Side-chain swaps in a minibinder against a RelE/ParE family toxin

The target is a type II toxin-antitoxin system RelE/ParE family toxin from Pasteurellaceae: MVVKLFWEAQAQQDREQIFHYFFEHAGLALADQVDAKFEEMAQLLQQNPQLGKKVREVSSRYRKLIVPHFPFILIYVLEKESLIILRVLHSARKLASNY

The starting design is an 85-residue minibinder: GKFLFYEDLDPEDKKKYLKIRDKLREGFKDFPDIKPHLFAYDDGEEVVFFPAIEASDGKVALFNAIDEDFDIEEIVKEALKILNQ

A model of the two together, with the target as the first chain:
């Protein structure tokens, strides 16, 4: 079964803001690679919508996709045959401090 | 939260940024075709730093947030694995 993929307006804005940040900081090549990864993550979800974890028990409708070695997450919902990406957020995770 | 440029950081965070950046550069000094980058993000409580390692062929390895005492040997190892695929 093929789900139809949608990016909500805020998720599109998130991608644009992230792209501009990396472009201004490190140039086109790095910015393109980061944005291409968002597209890859969306395609993974389109193939397997259950891949993400549920976001808090209070809101059982939302899921988040976390990918190893990548500091952004996608927040999404699955409604009928549609996968709707709501946000692209920084994970804000830190490596453990040893000292 | 929001992403920050170096000039947006307060003086203490600028010192941390430079220390981490210099540690990254030292770790990759023997790999002239690899360029480390360092980014900053304000999570609402503190500024966190996260690196990206770019190869000359355009491949990029992005990492989660690190602090000043991060394991540079582990970053180099993981980056080389990702970038050689």
């Amino acid at each position: 079964m093929v789900v139809k993929l949608f990016w909500e307006a805020q998720a599109q804005q998130d991608r644009e803001q992230i792209f501009h940040y990396f472009f201004e900081h490190a140039g086109l090549a790095l910015a393109d690679q980061v944005d291409a990864k968002f597209e890859e993550m969306a395609q993974l979800l389109q193939q397997n919508p259950q891949l993400g974890k549920k976001v808090r028990e209070v809101s059982s409708r939302y899921r988040k996709l976390i990918v190893p070695h990548f500091p952004f997450i996608l927040i999404y919902v699955l409604e009928k045959e549609s996968l709707i990406i709501l946000r692209v957020l920084h994970s804000a995770r830190k490596l453990a401090s040893n000292y | 939260g929001k992403f920050l440029f170096y000039e947006d950081l307060d003086p203490e965070d600028k010192k941390k940024y430079l220390k981490i950046r210099d540690k990254l550069r030292e770790g990759f000094k023997d790999f002239p075709d690899i360029k480390p980058h360092l980014f900053a993000y304000d999570d609402g409580e503190e500024v966190v730093f996260f690196p990206a390692i770019e190869a000359s062929d355009g491949k990029v390895a992005l990492f989660n947030a690190i602090d000043e005492d991060f394991d540079i040997e582990e970053i180099v190892k993981e980056a080389l694995k990702i970038l050689n695929q």

The site joins a largely hydrophobic helical surface of the target, including Ile18, Tyr21, Phe22, Leu30 and Val34, with its stretches from His69 to Phe72 and from His90 onward. Binder Phe3, Phe5, Phe39, Phe50, Val60 and Leu62 cover much of it. All structures and binding outcomes here come from a model, and none has been measured. Each variant swaps binder residues in the working design, the best so far, and is compared with it.

The first variant changes Phe63 to Leu and Glu78 to Ile. Phe63 grazes target Pro71, and Glu78 rests against target His69. The variant is predicted to bind far worse. It cannot be placed reliably on the target, so contacts offer no explanation.

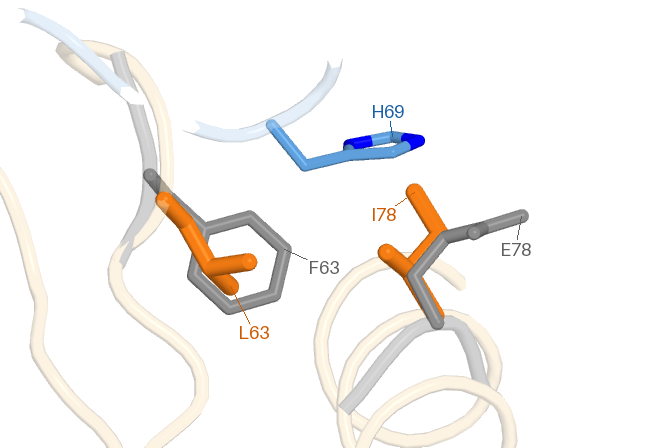
Phe63 to Leu and Glu78 to Ile near target His69, with old side chains gray, new ones orange and target residues blue. In every panel, a dashed line is a polar contact in that particular model; the discussion ignores those that don't recur across predictions.

Next come Leu62 to Phe, Asn64 to Asp and Ile82 to Val. Leu62 contacts target Val34, Phe70 and Pro71, Asn64 hydrogen-bonds to target Ser91, and Ile82 meets target His69. Predicted binding is worse. Phe62 keeps the same partners, Asp64 trades the hydrogen bond for contact with target Arg93, and Val82 loses touch. Either loss, or the bulkier ring, could be responsible.

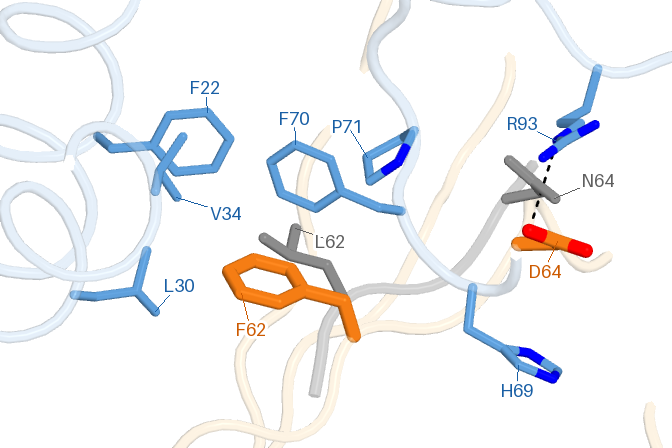
Leu62 to Phe and Asn64 to Asp, with target Val34, Phe70, Pro71 and Arg93.

Phe3 to Tyr is paired with Glu78 to Ile. Phe3 lies among target Ile18, Tyr21, Phe72 and His90, and Glu78 beside target His69. The pair is predicted to bind better and is carried forward. Both positions keep their partners. An added hydroxyl may suit the partly polar pocket, or isoleucine may fit the histidine ring better, but the effects are not separated.

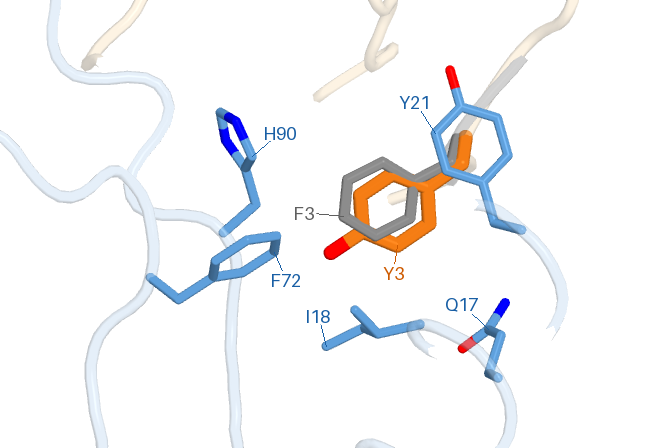
Phe3 to Tyr among target Gln17, Ile18, Tyr21, Phe72 and His90.

Ala65 to Val enlarges a loop residue that brushes target Arg93 and Ala96. This variant is predicted to bind better and becomes the working design. Val65 only skims target His90 and Ala92, but binder Tyr41 gains contact with target Ala92, and binder Asn64 with target Pro71. The branched side chain may help indirectly by restricting the loop's shape.

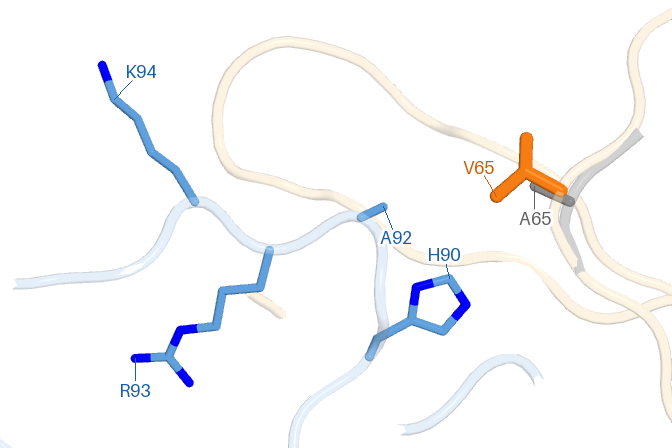
Ala65 to Val beside target His90, Ala92, Arg93 and Lys94.

Tyr3 to Lys comes with Leu38 to Tyr. Tyr3 occupies the pocket by target Ile18 and Tyr21, while the Leu38 backbone hydrogen-bonds to target His25. Modelled binding is far worse, and no dependable placement emerges. Putting a charge in place of a pocket-filling ring is a plausible cause, though Tyr38 may contribute.

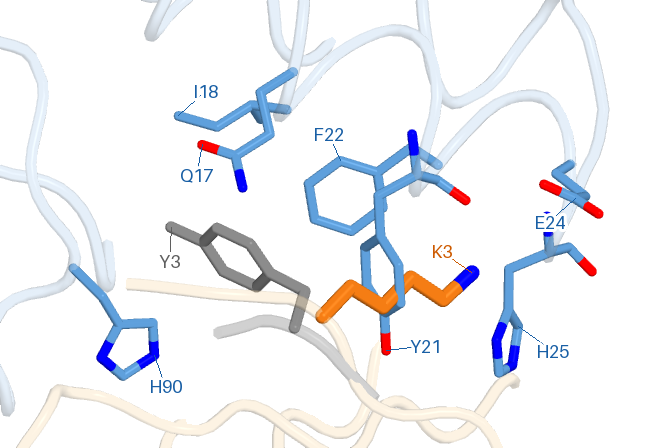
Tyr3 to Lys, overlaid on the earlier design's pose, with target Ile18, Tyr21 and His90.

Another variant combines Ala52 to Ser, Leu62 to Ala and Ile78 to Val. Ala52 grazes target Leu30, Leu62 nestles among target Phe22, Val34, Phe70, Pro71 and Phe72, and Ile78 meets target His69. It is predicted to bind far worse. Its position on the target is uncertain, but trimming Leu62 probably leaves a hydrophobic cavity, whatever the other swaps do.

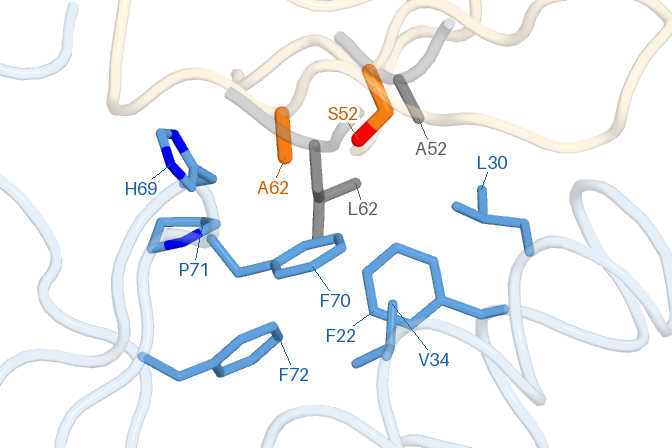
Leu62 to Ala and Ala52 to Ser, with target Phe22, Leu30, Val34 and Phe70.

Val65 to Ala and Ile78 to Glu restore starting residues, alongside Lys81 to Glu. Val65 skims target His90 and Ala92, Ile78 contacts target His69, and Lys81 has no lasting partner. The prediction is for worse binding. Glu78 gains a hydrogen bond to target His69, but binder Asn64 loses target Pro71. That contact arrived with Val65, which supports a role for valine in shaping the loop.

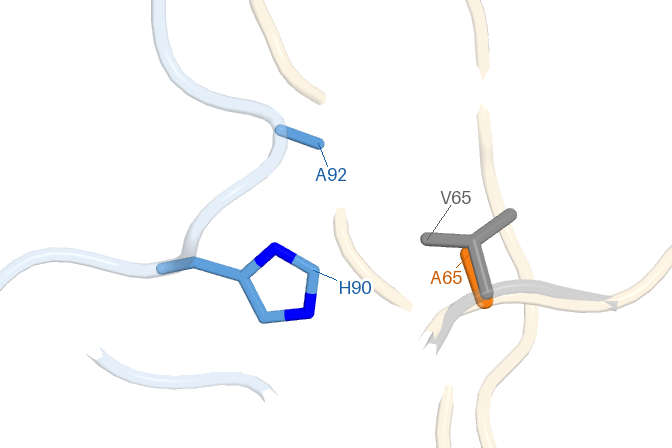
Val65 to Ala near target His90 and Ala92.

Glu54 to Val removes a charge from a strand residue lightly touching target Ala29 and Leu30. The variant is predicted to bind worse. Val54 only brushes target Leu30. Binder Tyr3 and Ala52 gain contacts, but binder His37 loses target Leu30, Tyr41 loses target Arg93, and Leu38 loses its backbone bond to target His25. This suggests an unfavorable shift of the binder's sheet.

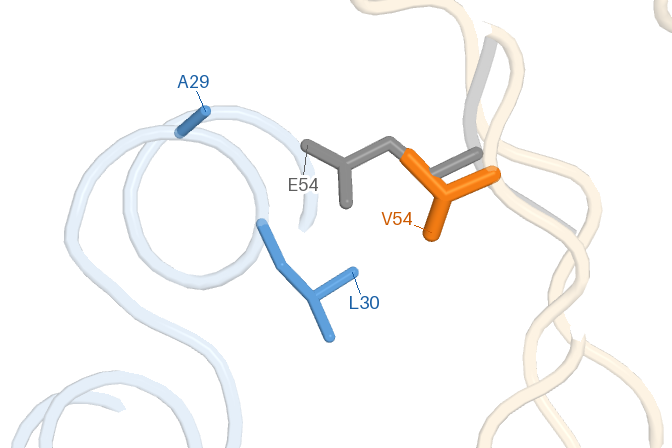
Glu54 to Val beside target Ala29 and Leu30.

Glu54 to Ile follows, with Gly1 to Gln and Leu38 to Asn. Glu54 grazes target Ala29 and Leu30, Gly1 has no regular partner, and Leu38 makes its backbone bond to target His25. Computed binding is far worse. Ile54 settles against target Leu30, but Asn38 lacks the backbone bond, and binder His37 and Tyr41 again lose contacts. Disturbance of their strand may outweigh the added hydrophobic contact.

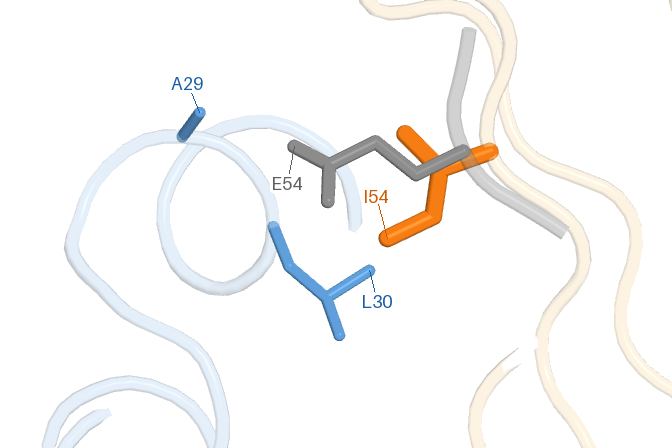
Glu54 to Ile beside target Ala29 and Leu30.

Glu12 to Lys, Ile53 to Met and Phe63 to Leu are made together. Of the old residues, only Phe63 reaches the target, glancing off its His69 and Pro71. The variant is predicted to bind better, and all three swaps are kept. Leu63 contacts target Leu95, while Lys12 and Met53 stay out of the interface. Binder Asn64 moves its hydrogen bond from target Ser91 to the backbone of target His69, Glu54 meets target Leu30, and Tyr41 releases target Ala92 and Arg93. The loop appears to reseat. Leu63 and Ile78, unfavorable together in the first variant, now coexist, so their effect probably depends on the surrounding sequence.

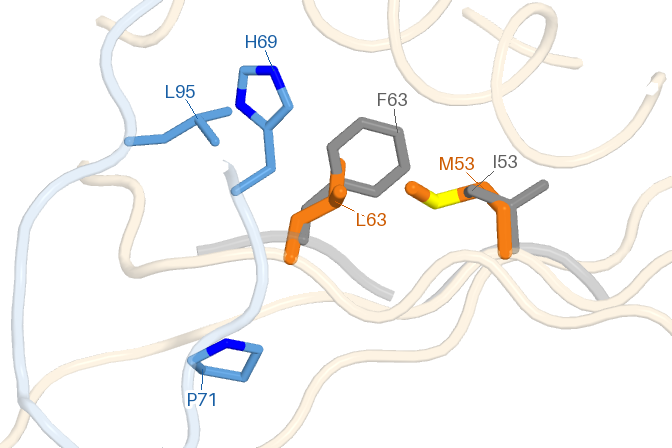
Phe63 to Leu and Ile53 to Met, with target His69, Pro71 and Leu95.

Asp43 to Ala shortens a loop residue lying against target Ala92. Predicted binding is about the same, and Asp43 stays. Alanine makes only faint contact there, suggesting that this interaction contributes little.

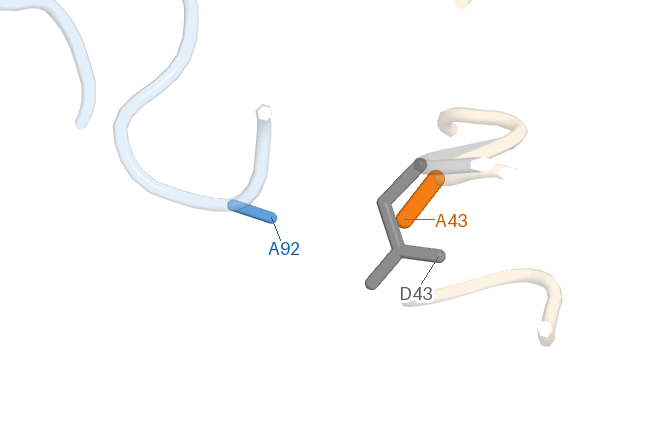
Asp43 to Ala next to target Ala92.

Leu4 to Met, Gly58 to Tyr and Asn64 to Trp come next. The Leu4 backbone bonds to target Tyr21, Gly58 skims target Gln33, and Asn64 touches target His69, Arg93 and Leu95. The variant is predicted to bind worse. Met4 keeps its bond and Tyr58 reaches target Ala29. Trp64 retains only target His69, without the side-chain hydrogen bond, and binder Val65 loses backbone bonds to target Arg93 and Leu95. The large ring may pry the loops apart.

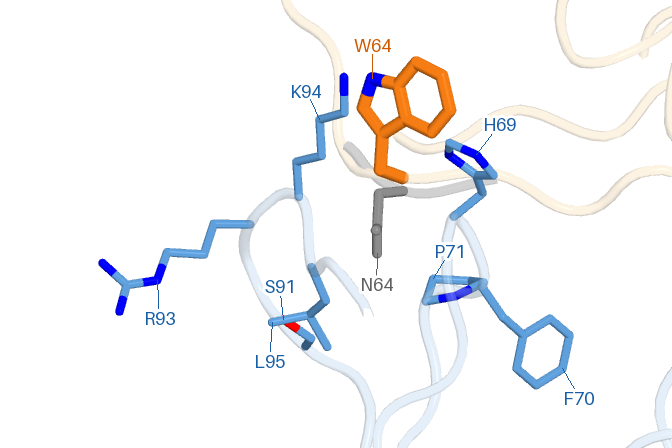
Asn64 to Trp among target His69, Arg93 and Leu95.

Tyr41 to Leu replaces a ring resting on target His90. Binding is expected to be worse. Leu41 contacts target His90 and Arg93, and binder Glu45 gains a salt bridge to target Lys94. However, binder Phe50 loses target Pro71, Glu54 loses target Leu30, and Asn64 loses its backbone pairing with target His69. The tyrosine may set how the whole binder sits.

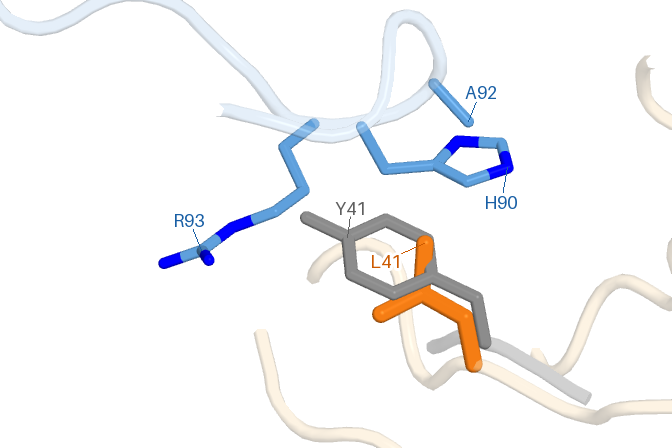
Tyr41 to Leu with target His90, Ala92 and Arg93.

Val60 to Glu accompanies Glu74 to Val. Val60 lies against target Leu30 and Gln33, and Glu74 against target Ser97. The pair is predicted to bind far worse. Glu60 keeps the same neighbors, Val74 loses contact, and binder Asn64 loses its side-chain bond to target His69. Burying a carboxylate against leucine is probably costly, although neither swap is isolated.

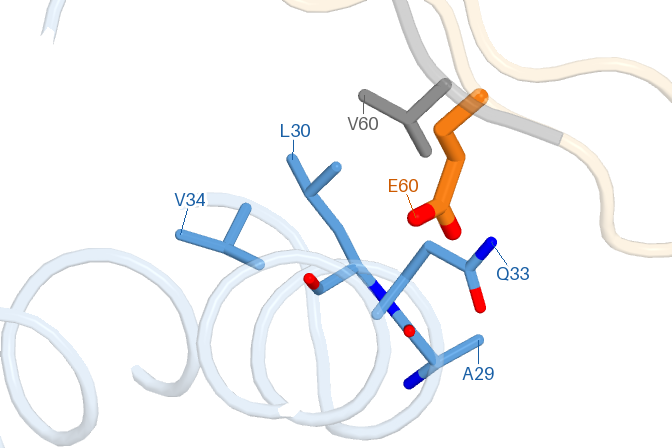
Val60 to Glu among target Ala29, Leu30, Gln33 and Val34.

Phe39 to Tyr is combined with Phe50 to Ala. Phe39 sits among target Tyr21, Phe22, His25, Ala26 and Leu30, while Phe50 spans target Phe22, Pro71 and His90. Modelled binding is far worse, with no reliable bound arrangement. A buried hydroxyl at position 39, a cavity at position 50, or both could explain this.

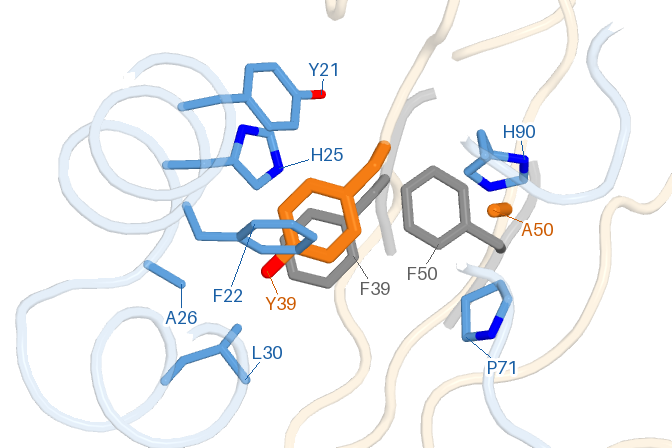
Phe39 to Tyr and Phe50 to Ala, with target Tyr21, Phe22, His25, Pro71 and His90.

Glu74 to Asp shortens the helix residue that meets target Ser97. Predicted binding is essentially unchanged, and the working design keeps Glu74. Aspartate preserves both charge and contact, so length seems unimportant here.

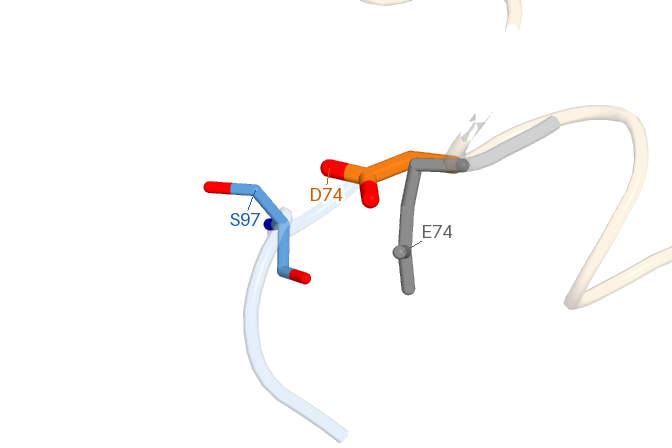
Glu74 to Asp next to target Ser97.

Tyr41 to Gln puts an amide where the ring meets target His90. The variant is predicted to bind far worse. Gln41 adds a hydrogen bond to that histidine, yet despite gains elsewhere, binder Phe50, Glu54 and Asn64 lose the same contacts as with Leu41. Neither replacement seems to reproduce the ring's support.

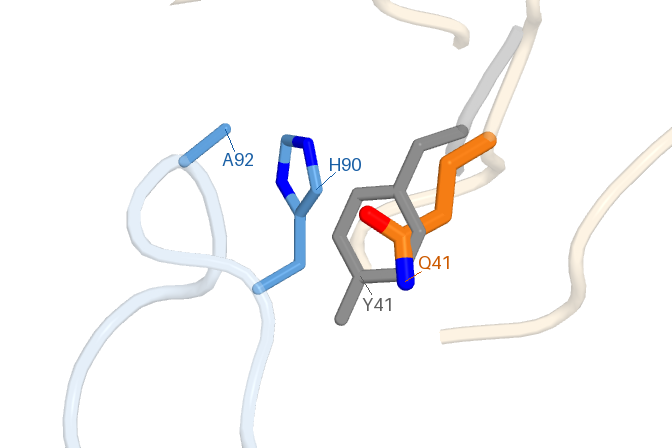
Tyr41 to Gln with target His90 and Ala92.

The best design overall carries Phe3 to Tyr, Glu12 to Lys, Ile53 to Met, Phe63 to Leu, Ala65 to Val and Glu78 to Ile. It is predicted to bind far better than the start, with a confidently modelled interface.

Its sequence is: GKYLFYEDLDPKDKKKYLKIRDKLREGFKDFPDIKPHLFAYDDGEEVVFFPAMEASDGKVALLNVIDEDFDIEEIVKIALKILNQ

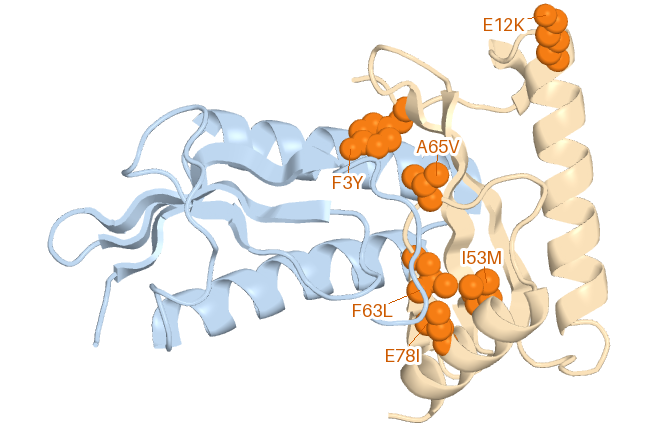
The final complex, with the target pale blue, the binder pale orange and side chains that differ from the start as orange spheres.

The predictions favor aromatic binder residues at positions 3, 39 and 50, with Val60 and Leu62, over the target's hydrophobic surface, though this evidence comes from combined swaps. Single swaps support Tyr41 against target His90, valine over alanine at 65, and glutamate over valine at 54. In the favored loop, Leu63 contacts target Leu95, as does the helix residue Ile78, while compact, polar Asn64 bonds to target His69 and the Val65 backbone pairs with target Arg93 and Leu95. Binder positions 43 and 74 tolerate alanine and aspartate, respectively. The predictions argue against charges on the hydrophobic surface, shrinking its large side chains, bulk at position 64, and local gains that cost backbone hydrogen bonds elsewhere.